# Shaping an antibody interface against RecX

The surface covered by this antibody Fv was a largely helical patch on the regulatory protein RecX from Pseudomonadaceae, where hydrophobic side chains lay among arginines and glutamates. All structures and binding effects described here came from computation rather than measurement.

Target sequence: MPDQILFKPGNPDDKPVKQQLLEAEARSWIRRGYRTTERLEALKALLREKKRPESNISTLVEEMRRQWLRRGEWLS

Starting antibody: VH: EVQLVESGGGLVQPGGSLRLSCAASGFTFSNYIMNWVRQAPGKGLEWVSWIYLNGGRTYYADSVKGRFTISRDNAKNSLSLQMNSLRDEDTAVYYCARGELQSPESGMDVWGQGTTVTVSS VL: DIQMTQSPSSVSASVGDRVTITCRASQGVVFWPAWYQQKPGKAPKFLIYAASKLKSGVPSRFSGSGSGTDFTLTISSLQPEDFATYYCLQDGINGPTFGGGTKVEIK

A model of the two together, with the target as the first chain:
């Protein structure tokens, strides 16, 4: 099923620690204003300067987009 | 089969009220943001409102704020739009659309066929 | 509110033609826009997310690109089923905003 949720019956917060940290970082960058196309390119440049691998940067930015769509869960 | 079916459209006078419904089937309704999007005759799409998974958060286009109220009943797999103080410019086909949150292909991925609201004297 | 301006409003084209549709935002969009296709009398169909990524099942003749405030949808070789109206969408702080649409018509 393409719509399988991360919240399984009986244990909705049973995510791997690595995924929890990724989501937390994504939310942090969004709160800091890194959510427009120009600022997202600036963020990528910053992370490249800090030697983060391109795959890591891509994964973070994709998670940021997902966290923006889920903003009702966490953004006030 | 994933399906959304709108109902409740009709003819109404300016200043009147109408309540639209959207019945969902074939998926876990409570896992999705639900949207209303409208299209005036011969015009483009206009997003109207969305409601978060458990009804805790709602958002509205400026054109409908204060007049329209989106709600959902997850036990009945039902989305609603209460439309008050209707105006001629609210005349449109109203679509419900589910908002995919968990897939990389996030967006309004399933739409109903629409229900028509006509506001005229 | 971010305004999304699409151009052209319509284009006449033949099967096999390359068609390019543009969408310009009044200010920087939140993340990257999506693209939707709508045929007369039908609900919209989701084509592209994150400016350039094709939804599964969408033919590879569709592509998207752009950054900042300027985004494009390209159909590399127009097919009969591609005659439709196309809309861009951004999902901003105050909710989604569609462009005005571009109607692709048979010449």
């Amino acid at each position: 099923m393409p719509d399988q949720i991360l919240f399984k019956p009986g244990n909705p917060d049973d995510k791997p620690v690595k995924q929890q940290l990724l989501e937390a970082e994504a939310r942090s960058w969004i709160r800091r204003g890194y959510r427009t196309t120009e600022r997202l390119e600036a963020l990528k440049a910053l992370l490249r300067e800090k030697k983060r691998p391109e795959s890591n940067i891509s994964t973070l930015v994709e998670e940021m987009r997902r966290q923006w769509l889920r903003r009702g869960e966490w953004l006030s | 089969e994933v399906q959304l079916v709108e109902s409740g459209g009709g003819l109404v006078q300016p200043g009147g009220s109408l309540r639209l419904s959207c019945a969902a089937s074939g998926f876990t309704f409570s896992n999705y943001i639900m949207n209303w999007v409208r299209q005036a005759p011969g015009k483009g799409l206009e997003w109207v409102s969305w409601i978060y998974l458990n009804g805790g958060r709602t958002y509205y286009a400026d054109s409908v704020k204060g007049r329209f109220t989106i709600s959902r009943d997850n036990a009945k797999n039902s989305l609603s739009l209460q439309m008050n103080s209707l105006r001629d410019e609210d005349t449109a086909v109203y679509y419900c659309a589910r908002g995919e949150l968990q897939s990389p292909e996030s967006g309004m991925d399933v739409w109903g066929q629409g229900t028509t609201v006509t506001v005229s004297s | 509110d971010i305004q999304m301006t699409q151009s052209p409003s319509s284009v006449s084209a033949s099967v096999g033609d390359r068609v390019t549709i543009t969408c310009r935002a009044s200010q920087g969009v939140v993340f990257w826009p999506a693209w939707y296709q709508q045929k007369p009398g039908k609900a919209p169909k989701f084509l592209i997310y994150a400016a350039s990524k094709l939804k599964s099942g969408v033919p590879s003749r569709f592509s998207g690109s752009g950054s900042g405030t300027d985004f494009t949808l390209t159909i590399s070789s127009l097919q009969p089923e591609d005659f439709a109206t196309y809309y861009c969408l951004q999902d901003g702080i105050n909710g989604p905003t569609f462009g005005g649409g571009t109607k692709v018509e048979i010449k």

HC and LC denote the antibody's heavy and light chains, each numbered sequentially. At the start, the LC loops lay across RecX Arg35, Leu40, Val61 and Trp68, while the HC loops covered RecX Leu69, Arg70 and the residues just beyond. Each design was made from, and compared with, the best one so far, called the current lead.

## Design 1: HC p.Tyr52His

The complex between RecX and the antibody bearing HC p.Tyr52His was predicted to be looser than the starting complex. In CDR-H2, the tyrosine had rested against RecX Arg70, Gly72 and Glu73 and hydrogen-bonded to Glu73. The variant could not be placed reliably, but the smaller histidine may have lacked the reach for these contacts. Tyrosine was retained.

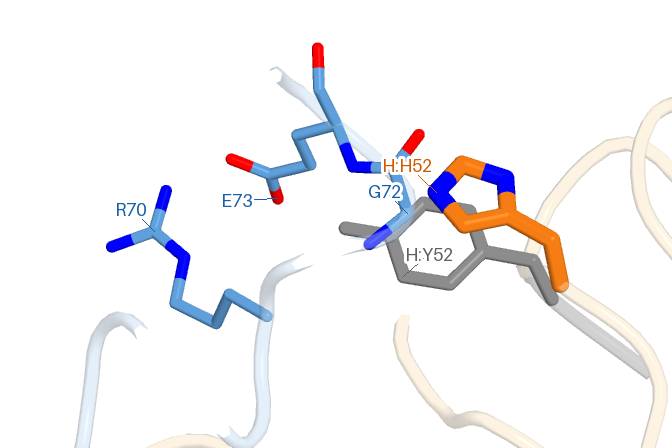
HC p.Tyr52His overlaid on the earlier pose near RecX Arg70, Gly72 and Glu73, with the old side chain gray, the new one orange and target residues blue. Only one of the repeated predictions is pictured each time, with dashes for its possible hydrogen bonds; the text counts only contacts that most of the models share.

## Design 2: HC p.Tyr52Phe

HC p.Tyr52Phe reduced predicted target engagement relative to the current lead. Phenylalanine preserved the ring but lacked the hydroxyl available for bonding to RecX Glu73. Although its pose was uncertain, this result and the preceding one suggested that the site favored a hydrogen-bonding group at tyrosine's full reach. Tyrosine again stayed.

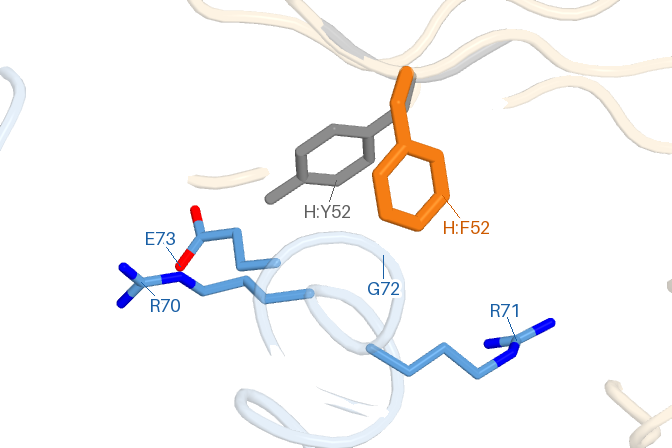
HC p.Tyr52Phe overlaid on the earlier pose beside RecX Arg70, Arg71, Gly72 and Glu73.

## Design 3: LC p.Trp32Met

When LC p.Trp32Met was modeled, the complex was destabilized. The CDR-L1 tryptophan had covered RecX Thr37, Leu40 and Val61. No dependable structure emerged for the variant, but a slender, flexible methionine probably covered this mostly nonpolar patch less well than a broad indole. The mutation was dropped.

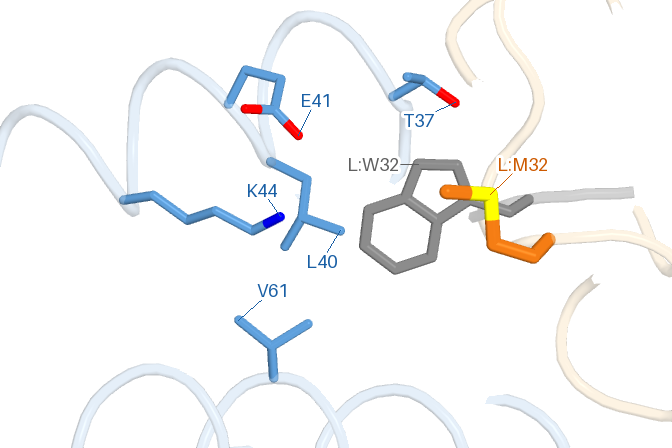
LC p.Trp32Met with RecX Thr37, Leu40, Glu41, Lys44 and Val61.

## Design 4: LC p.Asp91Tyr

With LC p.Asp91Tyr, the complex was expected to be looser than with the current lead. This CDR-L3 aspartate had made a salt bridge with RecX Arg71 and a backbone hydrogen bond to RecX Trp68. The new contacts were unresolved, but a neutral tyrosine could not supply the salt bridge, a plausible cause of the decline. Aspartate was kept.

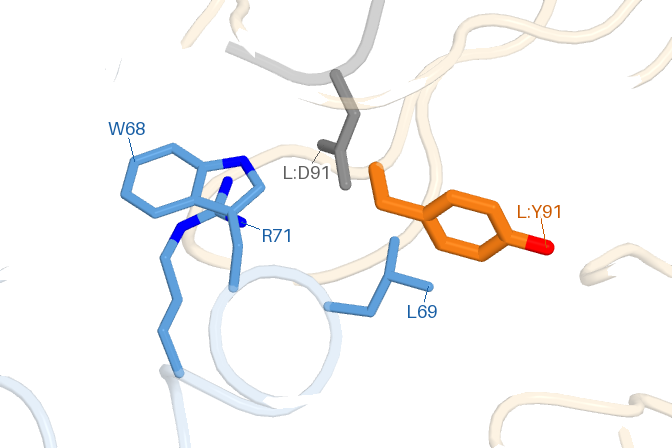
LC p.Asp91Tyr beside RecX Trp68, Leu69 and Arg71.

## Design 5: HC p.Ile33Leu

HC p.Ile33Leu improved computed target engagement, and this design became the current lead. Both isomers only grazed RecX Leu69 from CDR-H1, so their direct contacts did not explain the gain. Elsewhere, HC Trp50 came to rest against RecX Arg71, suggesting that the altered branching might have helped a neighbor settle.

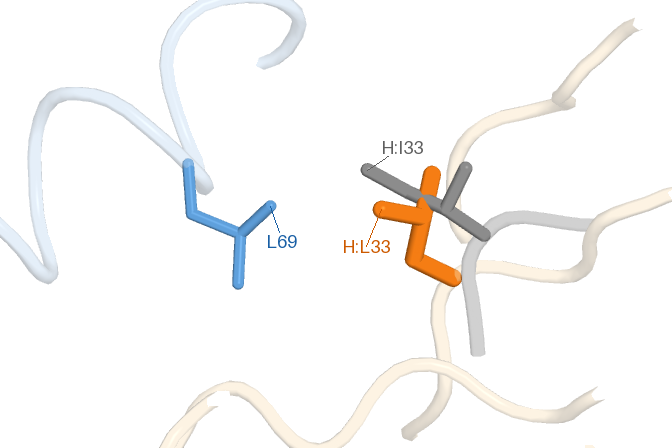
HC p.Ile33Leu near RecX Leu69.

## Design 6: LC p.Gly28Thr

Modeling LC p.Gly28Thr gave a less stable complex, and the mutation was set aside. The CDR-L1 glycine had only brushed RecX Thr36 and Thr37, and the variant had no reliable placement, so contacts offered little explanation. A β-branched threonine may have disfavored a loop shape that glycine allowed.

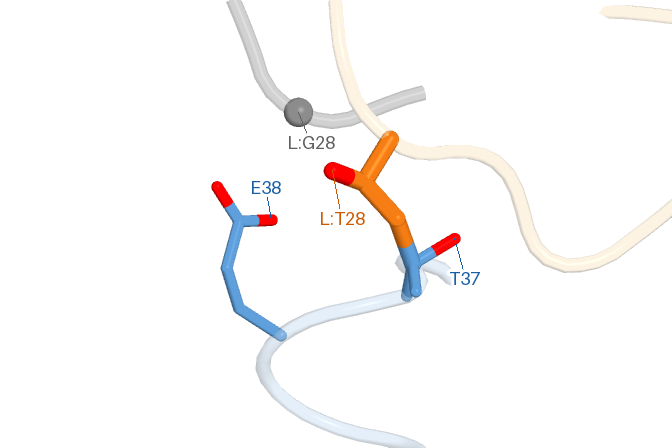
LC p.Gly28Thr near RecX Thr37 and Glu38.

## Design 7: HC p.Leu101Gly

The antibody bearing HC p.Leu101Gly was predicted to form a much looser complex than the current lead. The CDR-H3 leucine had lain against RecX Leu69 and Arg70. The variant's binding geometry was uncertain, but removing the side chain presumably sacrificed this packing and made the loop more mobile. The current lead stood.

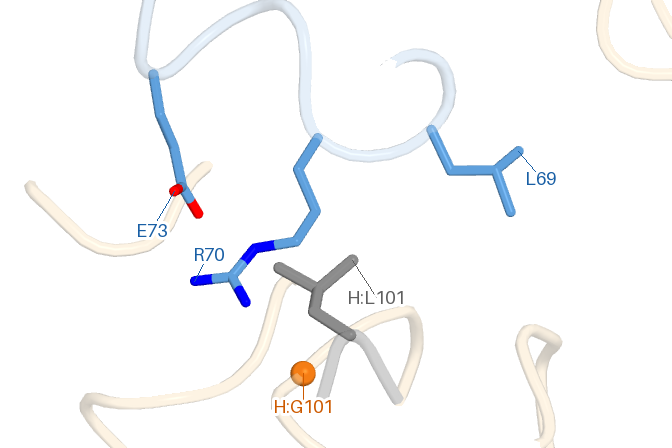
HC p.Leu101Gly with RecX Leu69, Arg70 and Glu73.

## Design 8: HC p.Arg57Ser, LC p.Phe31Asp and LC p.Asp91Thr

Together, HC p.Arg57Ser, LC p.Phe31Asp and LC p.Asp91Thr greatly reduced predicted engagement, and none was carried forward. HC Arg57 had contacted RecX Gly72 and hydrogen-bonded to the backbone of RecX Leu75. LC Phe31 had nestled among RecX Ile30, Arg35, Leu40, Met64, Arg65 and Trp68, while LC Asp91 had paired with RecX Arg71.

No trustworthy pose was obtained. Shortening the arginine, putting a charge in a largely hydrophobic pocket and removing a salt bridge could each have contributed, but their shares could not be separated.

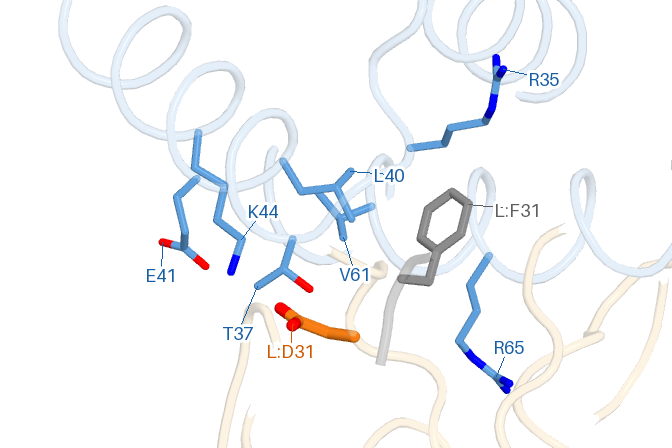
LC p.Phe31Asp overlaid on the earlier pose, with RecX residues including Arg35, Leu40, Val61 and Arg65.

## Design 9: LC p.Ile93Asp

When LC p.Ile93Asp was modeled, the complex was stabilized. The CDR-L3 isoleucine had leaned on RecX Trp68, whereas aspartate formed a salt bridge with RecX Arg35. The charge pair apparently outweighed both the lost packing and the loss of a backbone hydrogen bond from HC Ser106 to RecX Arg65. The mutation joined HC p.Ile33Leu in the current lead.

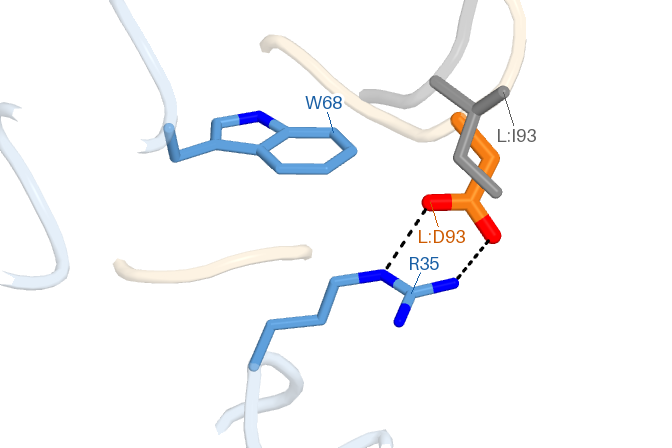
LC p.Ile93Asp with RecX Arg35 and Trp68.

## Design 10: HC p.Leu33Asn, LC p.Val30Asp and LC p.Phe31Glu

With HC p.Leu33Asn, LC p.Val30Asp and LC p.Phe31Glu, the complex was expected to be far looser, and the set was discarded. HC Leu33 had made no persistent target contact in the current lead. LC Val30 had touched RecX Arg35 and Trp68, beside the pocket filled by LC Phe31.

The variant could not be positioned with confidence. Despite the nearby arginines, carboxylates were probably poor substitutes for these nonpolar side chains, because burying a charge strips it of water. No single mutation could be assigned the blame.

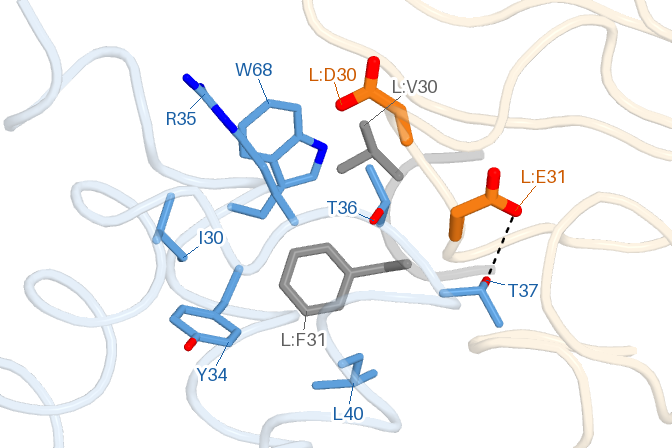
LC p.Phe31Glu and LC p.Val30Asp among RecX residues including Ile30, Arg35, Leu40 and Trp68.

## Design 11: HC p.Leu101Glu

HC p.Leu101Glu lowered computed engagement and was not kept. Leucine had packed against RecX Leu69 and Arg70, whereas glutamate merely skimmed RecX Arg66 and formed no salt bridge. As with glycine, the likely cost was the loss of nonpolar contact.

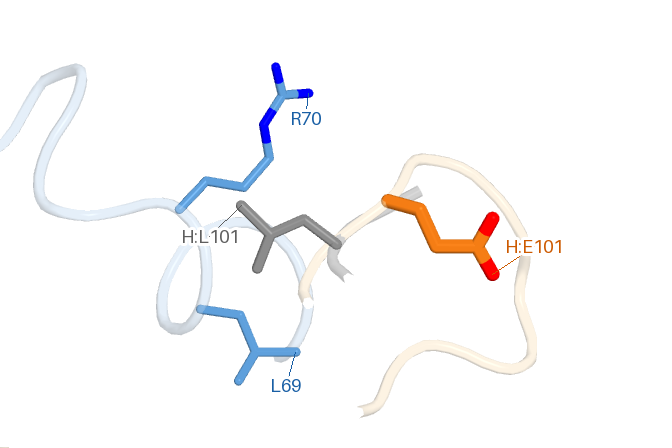
HC p.Leu101Glu beside RecX Leu69 and Arg70.

## Design 12: HC p.Gly99Thr, HC p.Glu100Asp and HC p.Leu101Ile

When HC p.Gly99Thr, HC p.Glu100Asp and HC p.Leu101Ile were modeled together, the complex was greatly stabilized, and all three entered the current lead. Neither HC Gly99 nor HC Glu100 had made steady contact with the target. Now the threonine pressed against RecX Leu69, the aspartate lightly touched it, and the isoleucine preserved the packing with RecX Leu69 and Arg70.

HC Trp50 also reached RecX Leu69, while LC Tyr49 and LC Ala50 regained contact with RecX Arg65. The remodeled CDR-H3 probably helped enclose the target leucine more fully, although the credit belonged to the group.

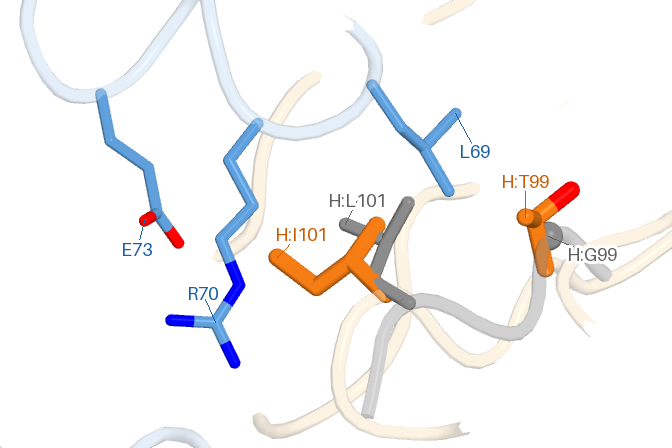
HC p.Leu101Ile and HC p.Gly99Thr with RecX Leu69, Arg70 and Glu73.

## Design 13: LC p.Asp91Met

The complex containing LC p.Asp91Met was predicted to be much looser than that of the current lead. Methionine kept the backbone hydrogen bond to RecX Trp68 and added packing with RecX Leu69, but gave up the salt bridge to RecX Arg71. Also lost were the contacts of HC Trp50 with RecX Arg71 and HC Thr99 with RecX Leu69, and a hydrogen bond from HC Ser106 to RecX Arg65.

New contacts elsewhere, including LC Trp32 against RecX Lys44, did not compensate. Like the tyrosine variant, this result suggested a preference for a small, negative side chain, and aspartate remained.

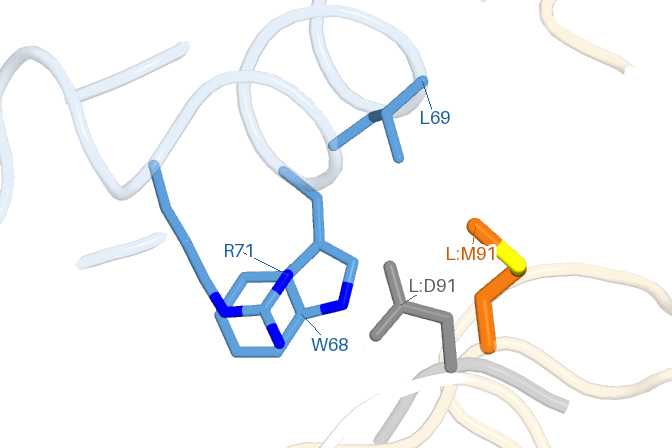
LC p.Asp91Met with RecX Trp68, Leu69 and Arg71.

## Design 14: HC p.Leu53Gln

HC p.Leu53Gln left predicted engagement comparable to that of the current lead. The CDR-H2 leucine had scarcely reached RecX Glu73, whereas glutamine hydrogen-bonded to it. The new bond may simply have replaced bonds to water, giving little net benefit. Leucine was retained.

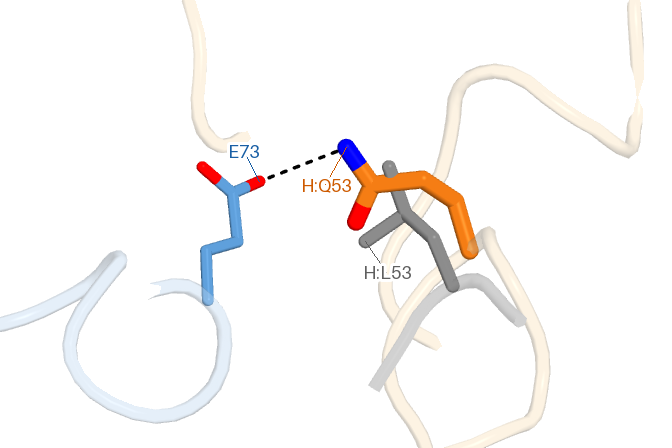
HC p.Leu53Gln near RecX Glu73.

## Design 15: LC p.Val30Phe

When LC p.Val30Phe was modeled, the complex was strongly destabilized. Phenylalanine kept valine's contacts with RecX Arg35 and Trp68 and extended to RecX Ile30 and Thr36, while LC Ala50 lost touch with RecX Arg65. The wider contact did not explain so large a decline, though the bulky ring might have crowded the site and shifted the LC. Valine stayed.

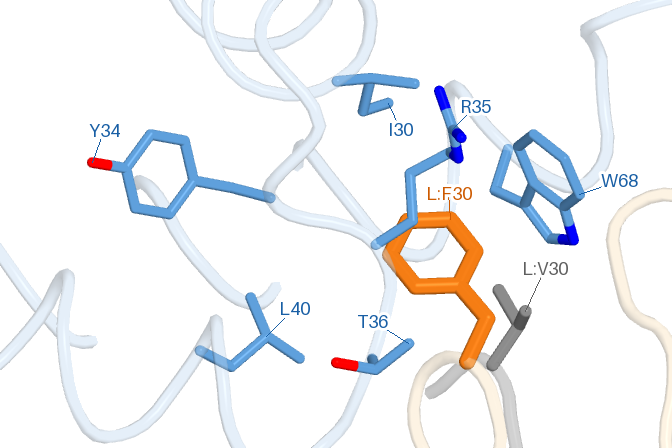
LC p.Val30Phe among RecX residues including Ile30, Arg35, Thr36 and Trp68.

## Design 16: HC p.Gln102Glu, LC p.Gly92Tyr and LC p.Asp93Ile

HC p.Gln102Glu, LC p.Gly92Tyr and LC p.Asp93Ile together sharply reduced computed engagement and were not adopted. HC Glu102 formed a salt bridge with RecX Arg70, where glutamine had made no lasting contact. LC Tyr92 kept glycine's backbone hydrogen bond to RecX Arg71. LC Ile93 traded the salt bridge with RecX Arg35 for packing against RecX Trp68 and a backbone hydrogen bond to RecX Arg71, while HC Trp50 lost contact with Arg71.

Reversing the mutation of Design 9 probably contributed to the decline, but the effects of the other two mutations were not isolated.

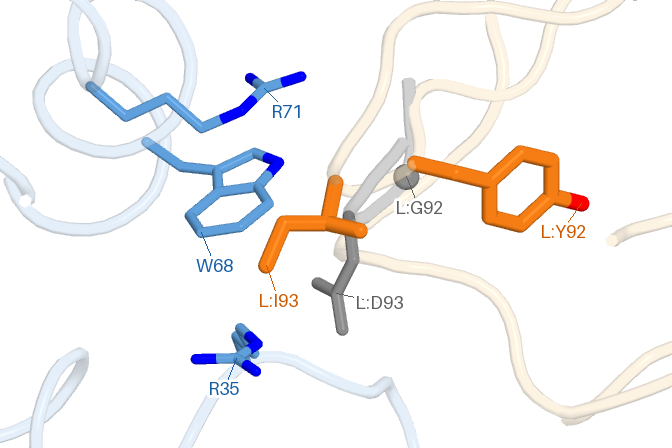
LC p.Asp93Ile and LC p.Gly92Tyr with RecX Arg35, Trp68 and Arg71.

## The resulting antibody

Design 12 was the best overall, with predicted binding far better than at the start. It carried HC p.Ile33Leu, HC p.Gly99Thr, HC p.Glu100Asp, HC p.Leu101Ile and LC p.Ile93Asp.

Final antibody: VH: EVQLVESGGGLVQPGGSLRLSCAASGFTFSNYLMNWVRQAPGKGLEWVSWIYLNGGRTYYADSVKGRFTISRDNAKNSLSLQMNSLRDEDTAVYYCARTDIQSPESGMDVWGQGTTVTVSS VL: DIQMTQSPSSVSASVGDRVTITCRASQGVVFWPAWYQQKPGKAPKFLIYAASKLKSGVPSRFSGSGSGTDFTLTISSLQPEDFATYYCLQDGDNGPTFGGGTKVEIK

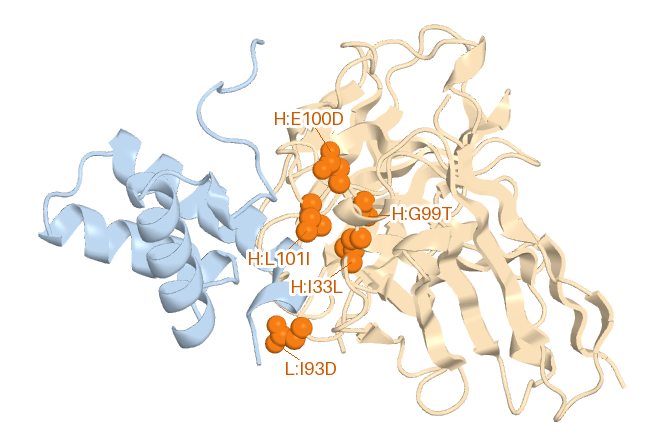
The whole final complex, with RecX pale blue, the antibody pale orange and side chains that differ from the start as orange spheres.

## What RecX wanted from a binder

The predictions favored well-fitted nonpolar side chains at two sites. In CDR-L1, the aromatic LC Phe31 and Trp32, beside a compact Val30, covered the RecX patch around Leu40, Val61, Met64 and Trp68. Around RecX Leu69, the preferred arrangement combined HC Trp50 with HC Thr99, Asp100 and a branched, hydrophobic Ile101. Leucine at HC position 33 seemed to help indirectly.

Around this packing, the predictions favored specific polar partners: LC Asp91 for RecX Arg71 and LC Asp93 for RecX Arg35. They also favored tyrosine at HC position 52, which in the final model hydrogen-bonded to the backbone of RecX Leu69 and Gly72.

The predictions argued against replacing LC Asp91 with a neutral residue, enlarging LC Gly28 or Val30, and shrinking HC Tyr52 or LC Trp32. Glycine and glutamate were disfavored at HC position 101, as were acidic residues at LC positions 30 and 31, though the latter were tested only in combinations. On this arginine-rich surface, negative charge appeared most useful where it reached an arginine while leaving the main hydrophobic contacts intact.